Substitutions in a minibinder against a Bradymonadaceae ferredoxin

The target is a ferredoxin from Bradymonadaceae.

Target sequence: MTSIDDSCSTIAENHCANCYSCAATVDGVTGAELCDVPSADGASENGCVDFLTEQCEREARTMQDPFGDLDQCEAALDDETCDGLVEREALDRPSAPERCERFL

Starting binder sequence: MAKEIDEREFFKILLEIKRKYPEEYREVIRFFREVYFSGDVDGPYGPEFRRYVRKFREMAIDFYRENNGEDPEEIEILADIIVEKLIKVLKKQQ

This is the structural model for those sequences.
């Protein structure tokens, strides 16, 4: 059985990996900016993961049954592209896909 | 003369403008998304619409002047393409 902590770690790892790999290919943007992580925490991908995992856990623990929503978020992150991240950042939209917005 | 810009290049240009003029850029995006397209401002040629279009247009001109150099007429054409695309993209997301 997957725990909230395991699910939150997985989606945070996936989102941060997407942001930091995208930032390596796009001039003038950082992984922290693409993932909406404070610059102090986003100095590294690991800091991004730690920050977003804690954020996800705080939200998920308030929910009566978060696992369906966590599964939908994970699926959306599997489809994430660098072009999508850049577009959302350029247009001042939340960094995470809609299914992830309450967690990330 | 092509009036289309590559989608990936377009968003990269927006990011560069945002980085150079973060407060003015954010104000423009907020105006179009939250005020103009939300329905309380009906005329695309009213004074507030024109003011924010001009504000963004000048940022786009500055971008092209720094990156494409020398022909002011070409710079203004390129800036107008970026302005038109931004408005179209933001309108589509309503």
């Amino acid at each position: 059985m997957t725990s909230i902590d395991d699910s939150c770690s997985t989606i945070a790892e996936n989102h941060c990996a997407n942001c930091y790999s995208c930032a390596a290919t796009v001039d003038g943007v950082t992984g922290a900016e693409l993932c909406d992580v404070p610059s102090a925490d986003g100095a590294s991908e690991n800091g991004c993961v730690d920050f977003l995992t804690e954020q996800c856990e705080r939200e998920a623990r308030t929910m009566q049954d978060p696992f369906g929503d966590l599964d939908q978020c994970e699926a959306a992150l599997d489809d994430e592209t660098c072009d999508g991240l850049v577009e959302r950042e350029a247009l001042d939209r939340p960094s995470a896909p809609e299914r992830c917005e309450r967690f990330l | 003369m092509a009036k289309e810009i590559d989608e990936r290049e377009f968003f990269k240009i927006l990011l560069e403008i945002k980085r150079k003029y973060p407060e003015e850029y954010r104000e423009v995006i907020r105006f179009f998304r939250e005020v103009y397209f939300s329905g309380d401002v009906d005329g695309p040629y009213g004074p507030e619409f024109r003011r924010y279009v001009r504000k963004f247009r000048e940022m786009a001109i500055d971008f092209y002047r720094e990156n494409n150099g020398e022909d002011p007429e070409e710079i203004e054409i390129l800036a107008d393409i970026i302005v038109e695309k931004l408005i179209k993209v933001l309108k589509k997301q309503q």

All structures and binding changes reflect a model's assessment of each variant's interface and are computed, not measured.

The binder substitution p.Phe11Tyr, in helix 1, is predicted to be neutral. Either ring rests against target Glu87, Ala90 and Leu91, so the added hydroxyl appears to contribute little. The starting design remains the running best.

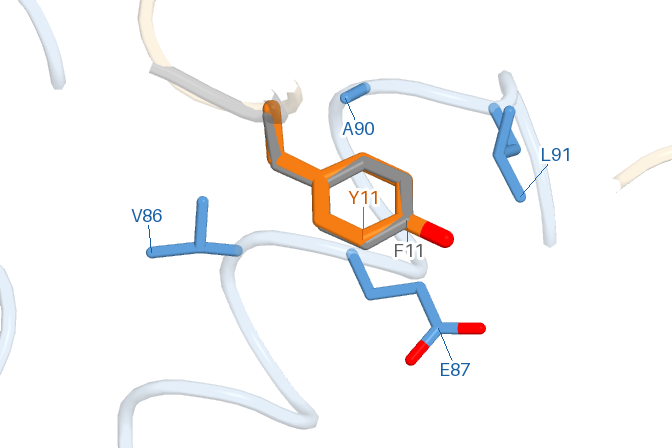
Binder p.Phe11Tyr beside target Glu87, Ala90 and Leu91, with the old side chain gray, the new one orange and target residues blue. Throughout, dashed lines are the polar contacts of just the one model drawn; a bond that most other predictions lack is treated as absent in the text.

One helical turn along, p.Leu15Phe is predicted to be strongly deleterious. Leucine fits against target Val86, Glu89 and Ala90, whereas the variant cannot be placed reliably on the target. The ring may be too bulky for this site.

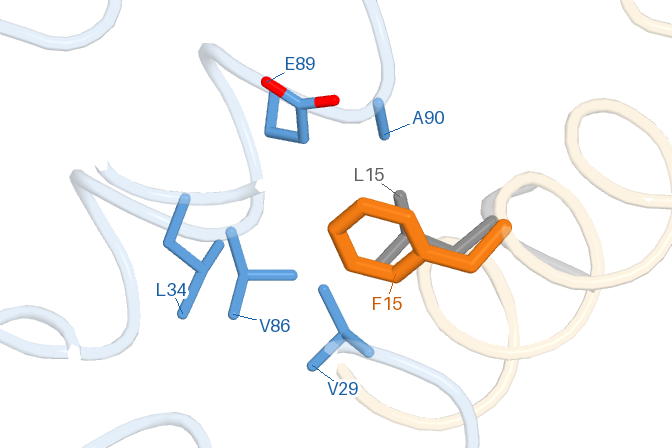
Binder p.Leu15Phe with target Val29, Val86, Glu89 and Ala90.

In helix 2, p.Arg33Met underperforms in silico. Arginine donates a hydrogen bond to the backbone of target Leu91, despite the like charge of target Arg93 nearby. Methionine cannot make this bond and keeps no consistent contact. New packing of binder Lys12 and Leu15 against target Val26 and Val29, respectively, apparently fails to compensate.

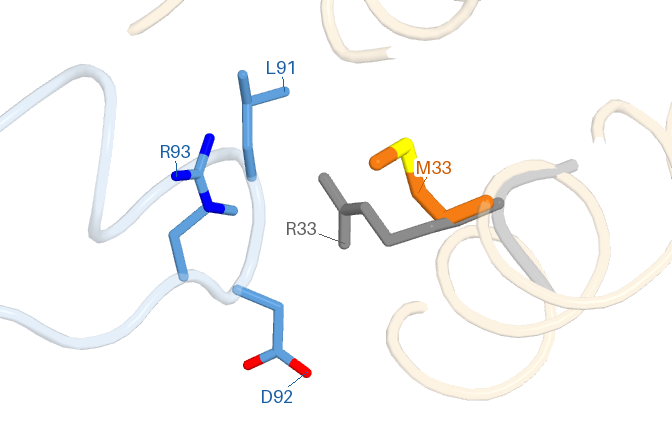
Binder p.Arg33Met with target Leu91, Asp92 and Arg93.

At the same position, p.Arg33Tyr is predicted to be neutral and is not kept. Tyrosine preserves the bond to target Leu91 and lies against target Arg93, while binder Gln93 gains contact with that leucine. Together with the methionine result, this suggests that hydrogen bonding matters more here than charge.

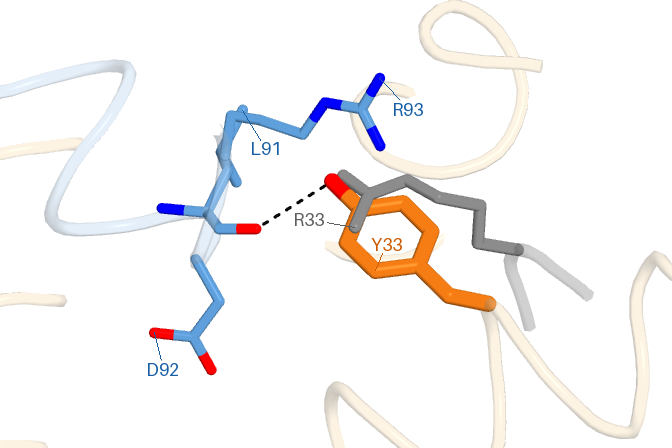
Binder p.Arg33Tyr with target Leu91, Asp92 and Arg93.

A variant combining p.Arg8His, p.Lys12Thr, p.Leu14Glu and p.Arg19Ala in helix 1 is expected to be a much weaker binder. In the running best, binder Arg8 and Arg19 form salt bridges with target Asp83 and Glu33, and Arg19 also bonds to the target Gly28 backbone. Binder Leu14 meets target Ala90, and Lys12 grazes target Val26. The variant has no dependable binding geometry. Removing positive charges and adding a carboxylate probably suits this acidic surface poorly, although no single substitution can be blamed.

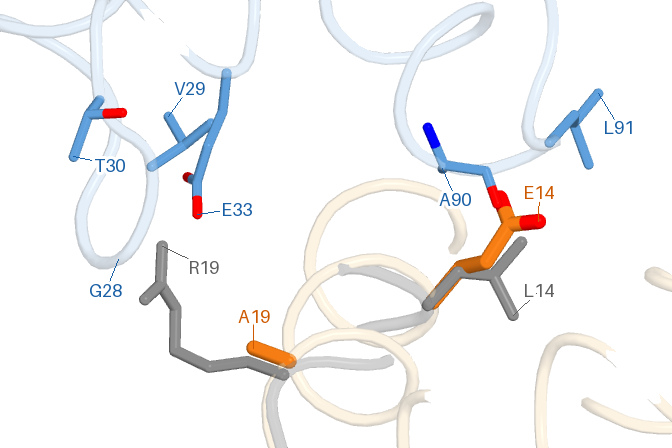
Binder p.Arg19Ala and p.Leu14Glu, overlaid on the earlier design's pose, with target Gly28, Glu33 and Ala90.

The helix 1 substitution p.Lys18Leu is predicted to destabilize the complex. Lysine forms salt bridges with target Glu89 and Asp92 and bonds to the Glu89 backbone. Leucine only brushes that glutamate, and binder Tyr25 loses its packing against target Ala90. The missing charged amine is the likely cause.

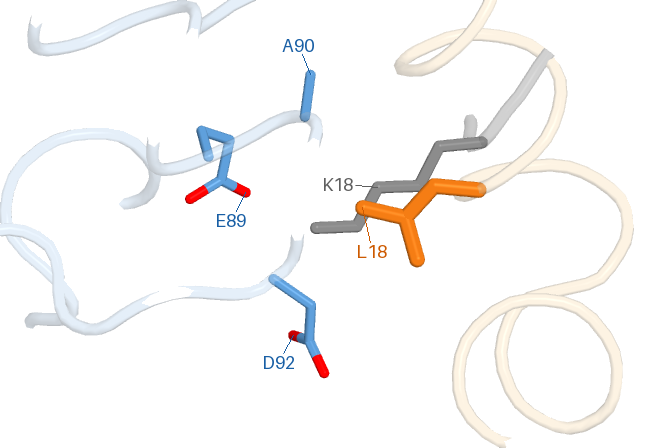
Binder p.Lys18Leu with target Glu89, Ala90 and Asp92.

Also in helix 1, p.Glu16Arg outperforms the starting design in silico and becomes the running best. Glutamate has no persistent contact, and arginine only grazes target Asp27, but binder Lys12 and Leu15 gain packing against target Val26 and Val29. The charge reversal may let the helix settle against this acidic loop.

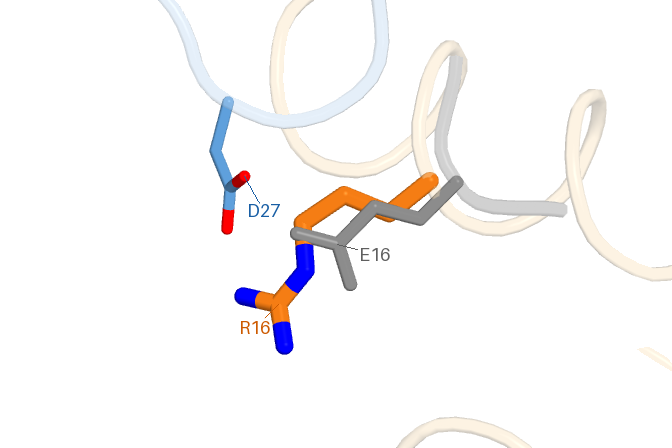
Binder p.Glu16Arg with target Asp27.

On this background, p.Leu15Val is predicted to be beneficial and is carried forward. Both side chains touch target Val29, Val86, Glu89 and Ala90, so the contacts alone do not explain the gain. A tight site that prefers a compact side chain would account for both this result and the phenylalanine one.

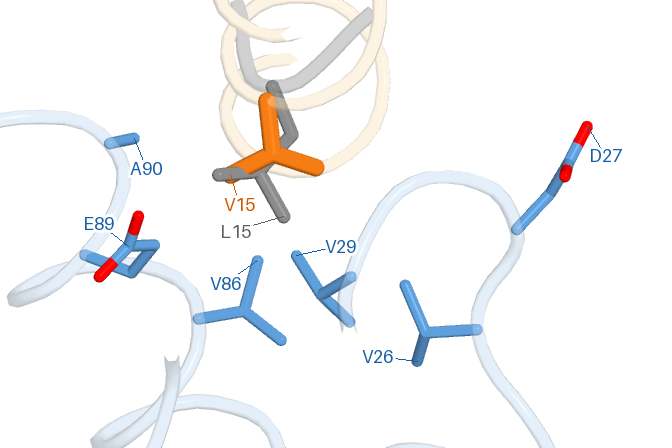
Binder p.Leu15Val with target Val29, Val86, Glu89 and Ala90.

Together, p.Phe11Met, p.Val15Ser, p.Arg26Leu and p.Arg33Glu are predicted to destabilize the complex severely, leaving its arrangement uncertain. The first two replace nonpolar side chains that flank target Ala90. The others remove one arginine lightly touching target Asp92 and another bonded to target Leu91. Poorer packing and charge repulsion may both contribute, but their effects cannot be separated.

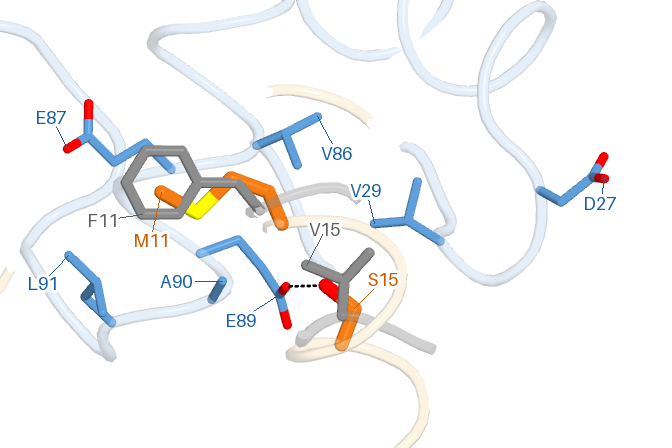
Binder p.Val15Ser and p.Phe11Met with target Val29, Val86, Glu87, Ala90 and Leu91.

With p.Lys18Met, the design is expected to be a much weaker binder. Methionine lies against target Glu89 but loses the backbone hydrogen bond and both salt bridges. Binder Val15 also loses contact with target Val86, although binder Arg19 and Arg26 gain packing against target Glu33 and Asp92. As with leucine, a nonpolar chain seems unable to replace the lysine's charge.

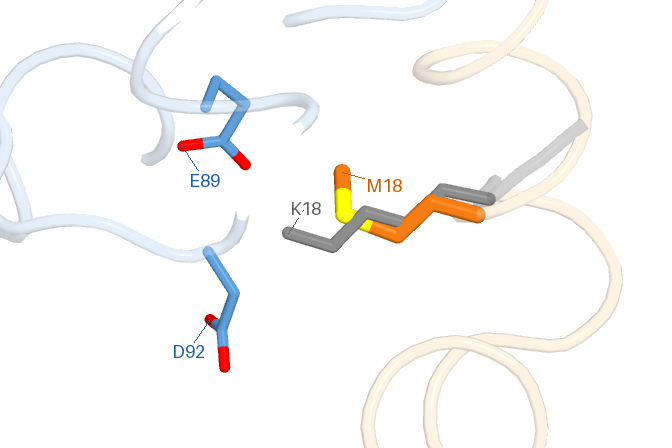
Binder p.Lys18Met with target Glu89 and Asp92.

In helix 3, p.Phe56Ala performs about as well as the running best in silico and is not retained. Neither residue engages the target consistently, which may explain why removing the ring matters so little.

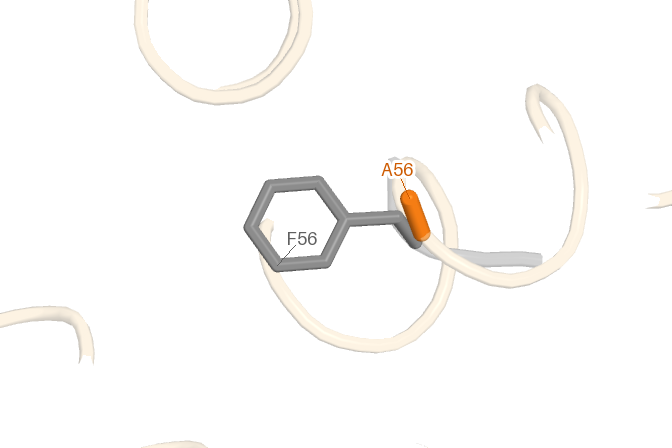
Binder p.Phe56Ala, with no target residue close enough to draw.

The combination of p.Arg19Ser, p.Pro22Arg, p.Ile29Val and p.Gly46Gln is predicted to stabilize the complex, and all four enter the running best. Binder Arg19 by now only rests against target Gly28, whereas serine hydrogen-bonds to that residue's backbone and to target Glu33. In binder helix 2, Arg22 adds a salt bridge to target Glu89 where proline has no lasting contact. Binder Val29 keeps isoleucine's faint contacts with target Leu91 and Asp92 but not Ala90, and position 46 in helix 3 remains unengaged. The new polar contacts plausibly explain the gain, though no substitution is tested alone.

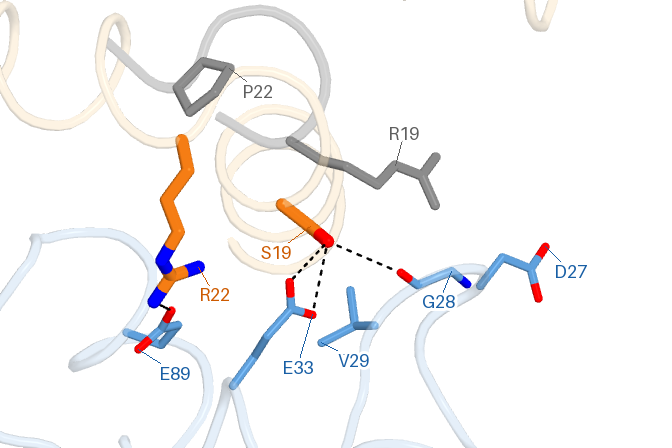
Binder p.Arg19Ser and p.Pro22Arg with target Gly28, Glu33 and Glu89.

A neutral effect is predicted for p.Asp40Asn, in a binder loop, and the running best is unchanged. Neither side chain holds a target contact, so the removed charge is probably too remote to matter.

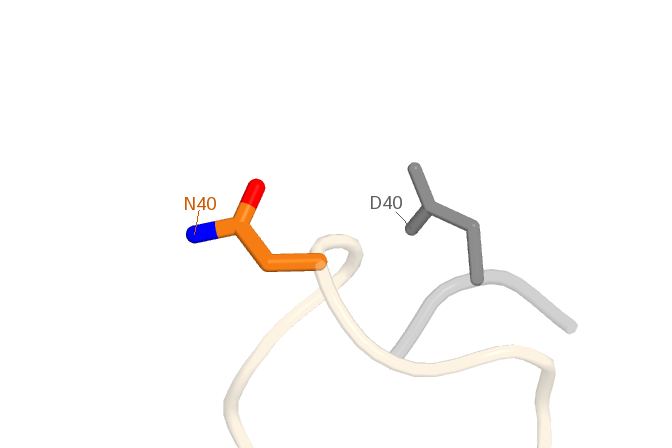
Binder p.Asp40Asn, with the old binder overlaid on the new pose and no target residue close enough to draw.

Tested on the current background, p.Phe11Tyr is again predicted to be neutral. Packing against target Glu87, Ala90 and Leu91 persists with either ring, and phenylalanine stays.

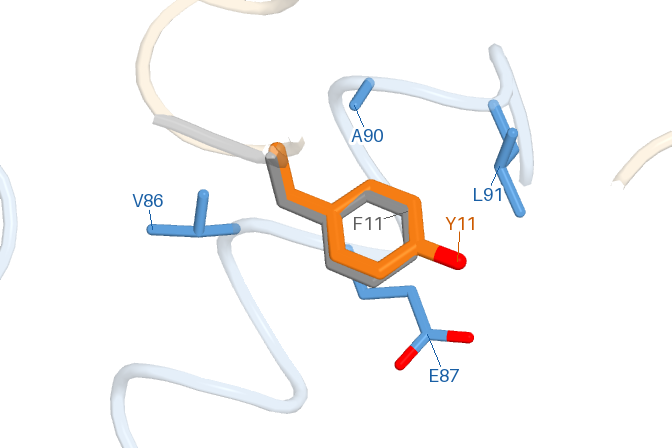
Binder p.Phe11Tyr with target Val86, Glu87, Ala90 and Leu91.

In helix 4, p.Gln93Glu is expected to leave binding about the same and is not adopted. Glutamine skims target Leu91 and Arg93, while glutamate forms a salt bridge with that arginine. The cost of adding negative charge near an acidic target may offset the new pairing.

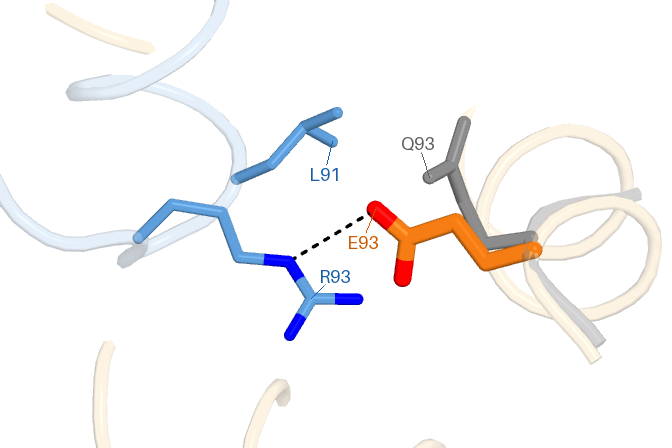
Binder p.Gln93Glu with target Leu91 and Arg93.

The helix 2 substitution p.Tyr25Glu is predicted to be deleterious. Tyrosine covers target Ala90 and hydrogen-bonds to its backbone, whereas glutamate scarcely reaches it. Binder Lys12 and Arg16 lose packing against target Val26, as does Val15 against target Val29, despite new packing by binder Ser19 and Arg22. A shorter, charged side chain probably cannot stand in for the ring and its hydroxyl.

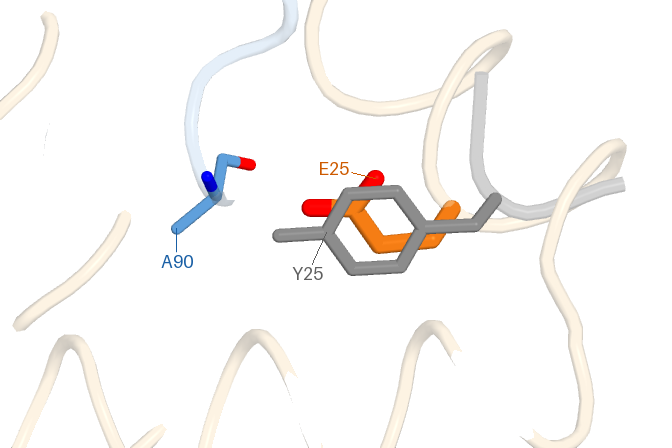
Binder p.Tyr25Glu with target Ala90.

The best design overall carries p.Leu15Val, p.Glu16Arg, p.Arg19Ser, p.Pro22Arg, p.Ile29Val and p.Gly46Gln. It far outperforms the starting design in silico, and its interface is predicted with confidence.

Final binder sequence: MAKEIDEREFFKILVRIKSKYREEYREVVRFFREVYFSGDVDGPYQPEFRRYVRKFREMAIDFYRENNGEDPEEIEILADIIVEKLIKVLKKQQ

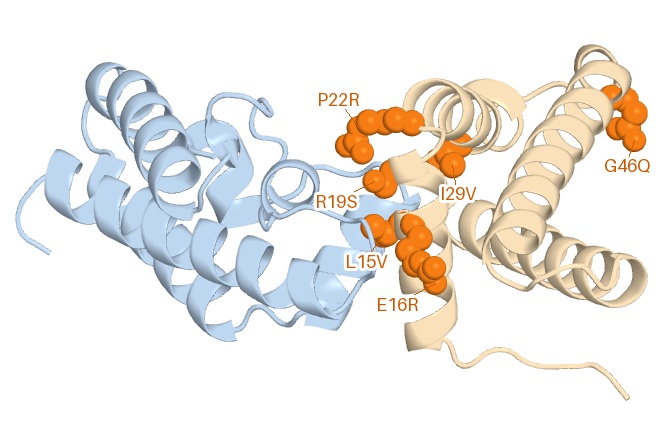
The final complex, with the target pale blue, the binder pale orange and side chains that differ from the start as orange spheres.

For this target, the predictions favor close packing around its Val86, Ala90 and Leu91, bordered by positive charges and hydrogen-bond donors. On the binder, that packing comes from an aromatic ring at position 11, leucine at 14, compact valine at 15 and tyrosine at 25. Binder Lys18, bridging target Glu89 and Asp92, is the best-supported charge, and arginine is preferred to glutamate at 16. Binder position 33 favors a donor, arginine or tyrosine, that reaches the target Leu91 backbone. Binder Arg8, Ser19, Arg22 and Arg26 pair with target Asp83, Glu33, Glu89 and Asp92, respectively, although they, like Leu14, are changed only in combinations. The predictions disfavor a bulky ring at binder position 15, nonpolar replacements at 18 or 33, glutamate at 25, and combinations that strip positive charge and nonpolar packing from the binding face.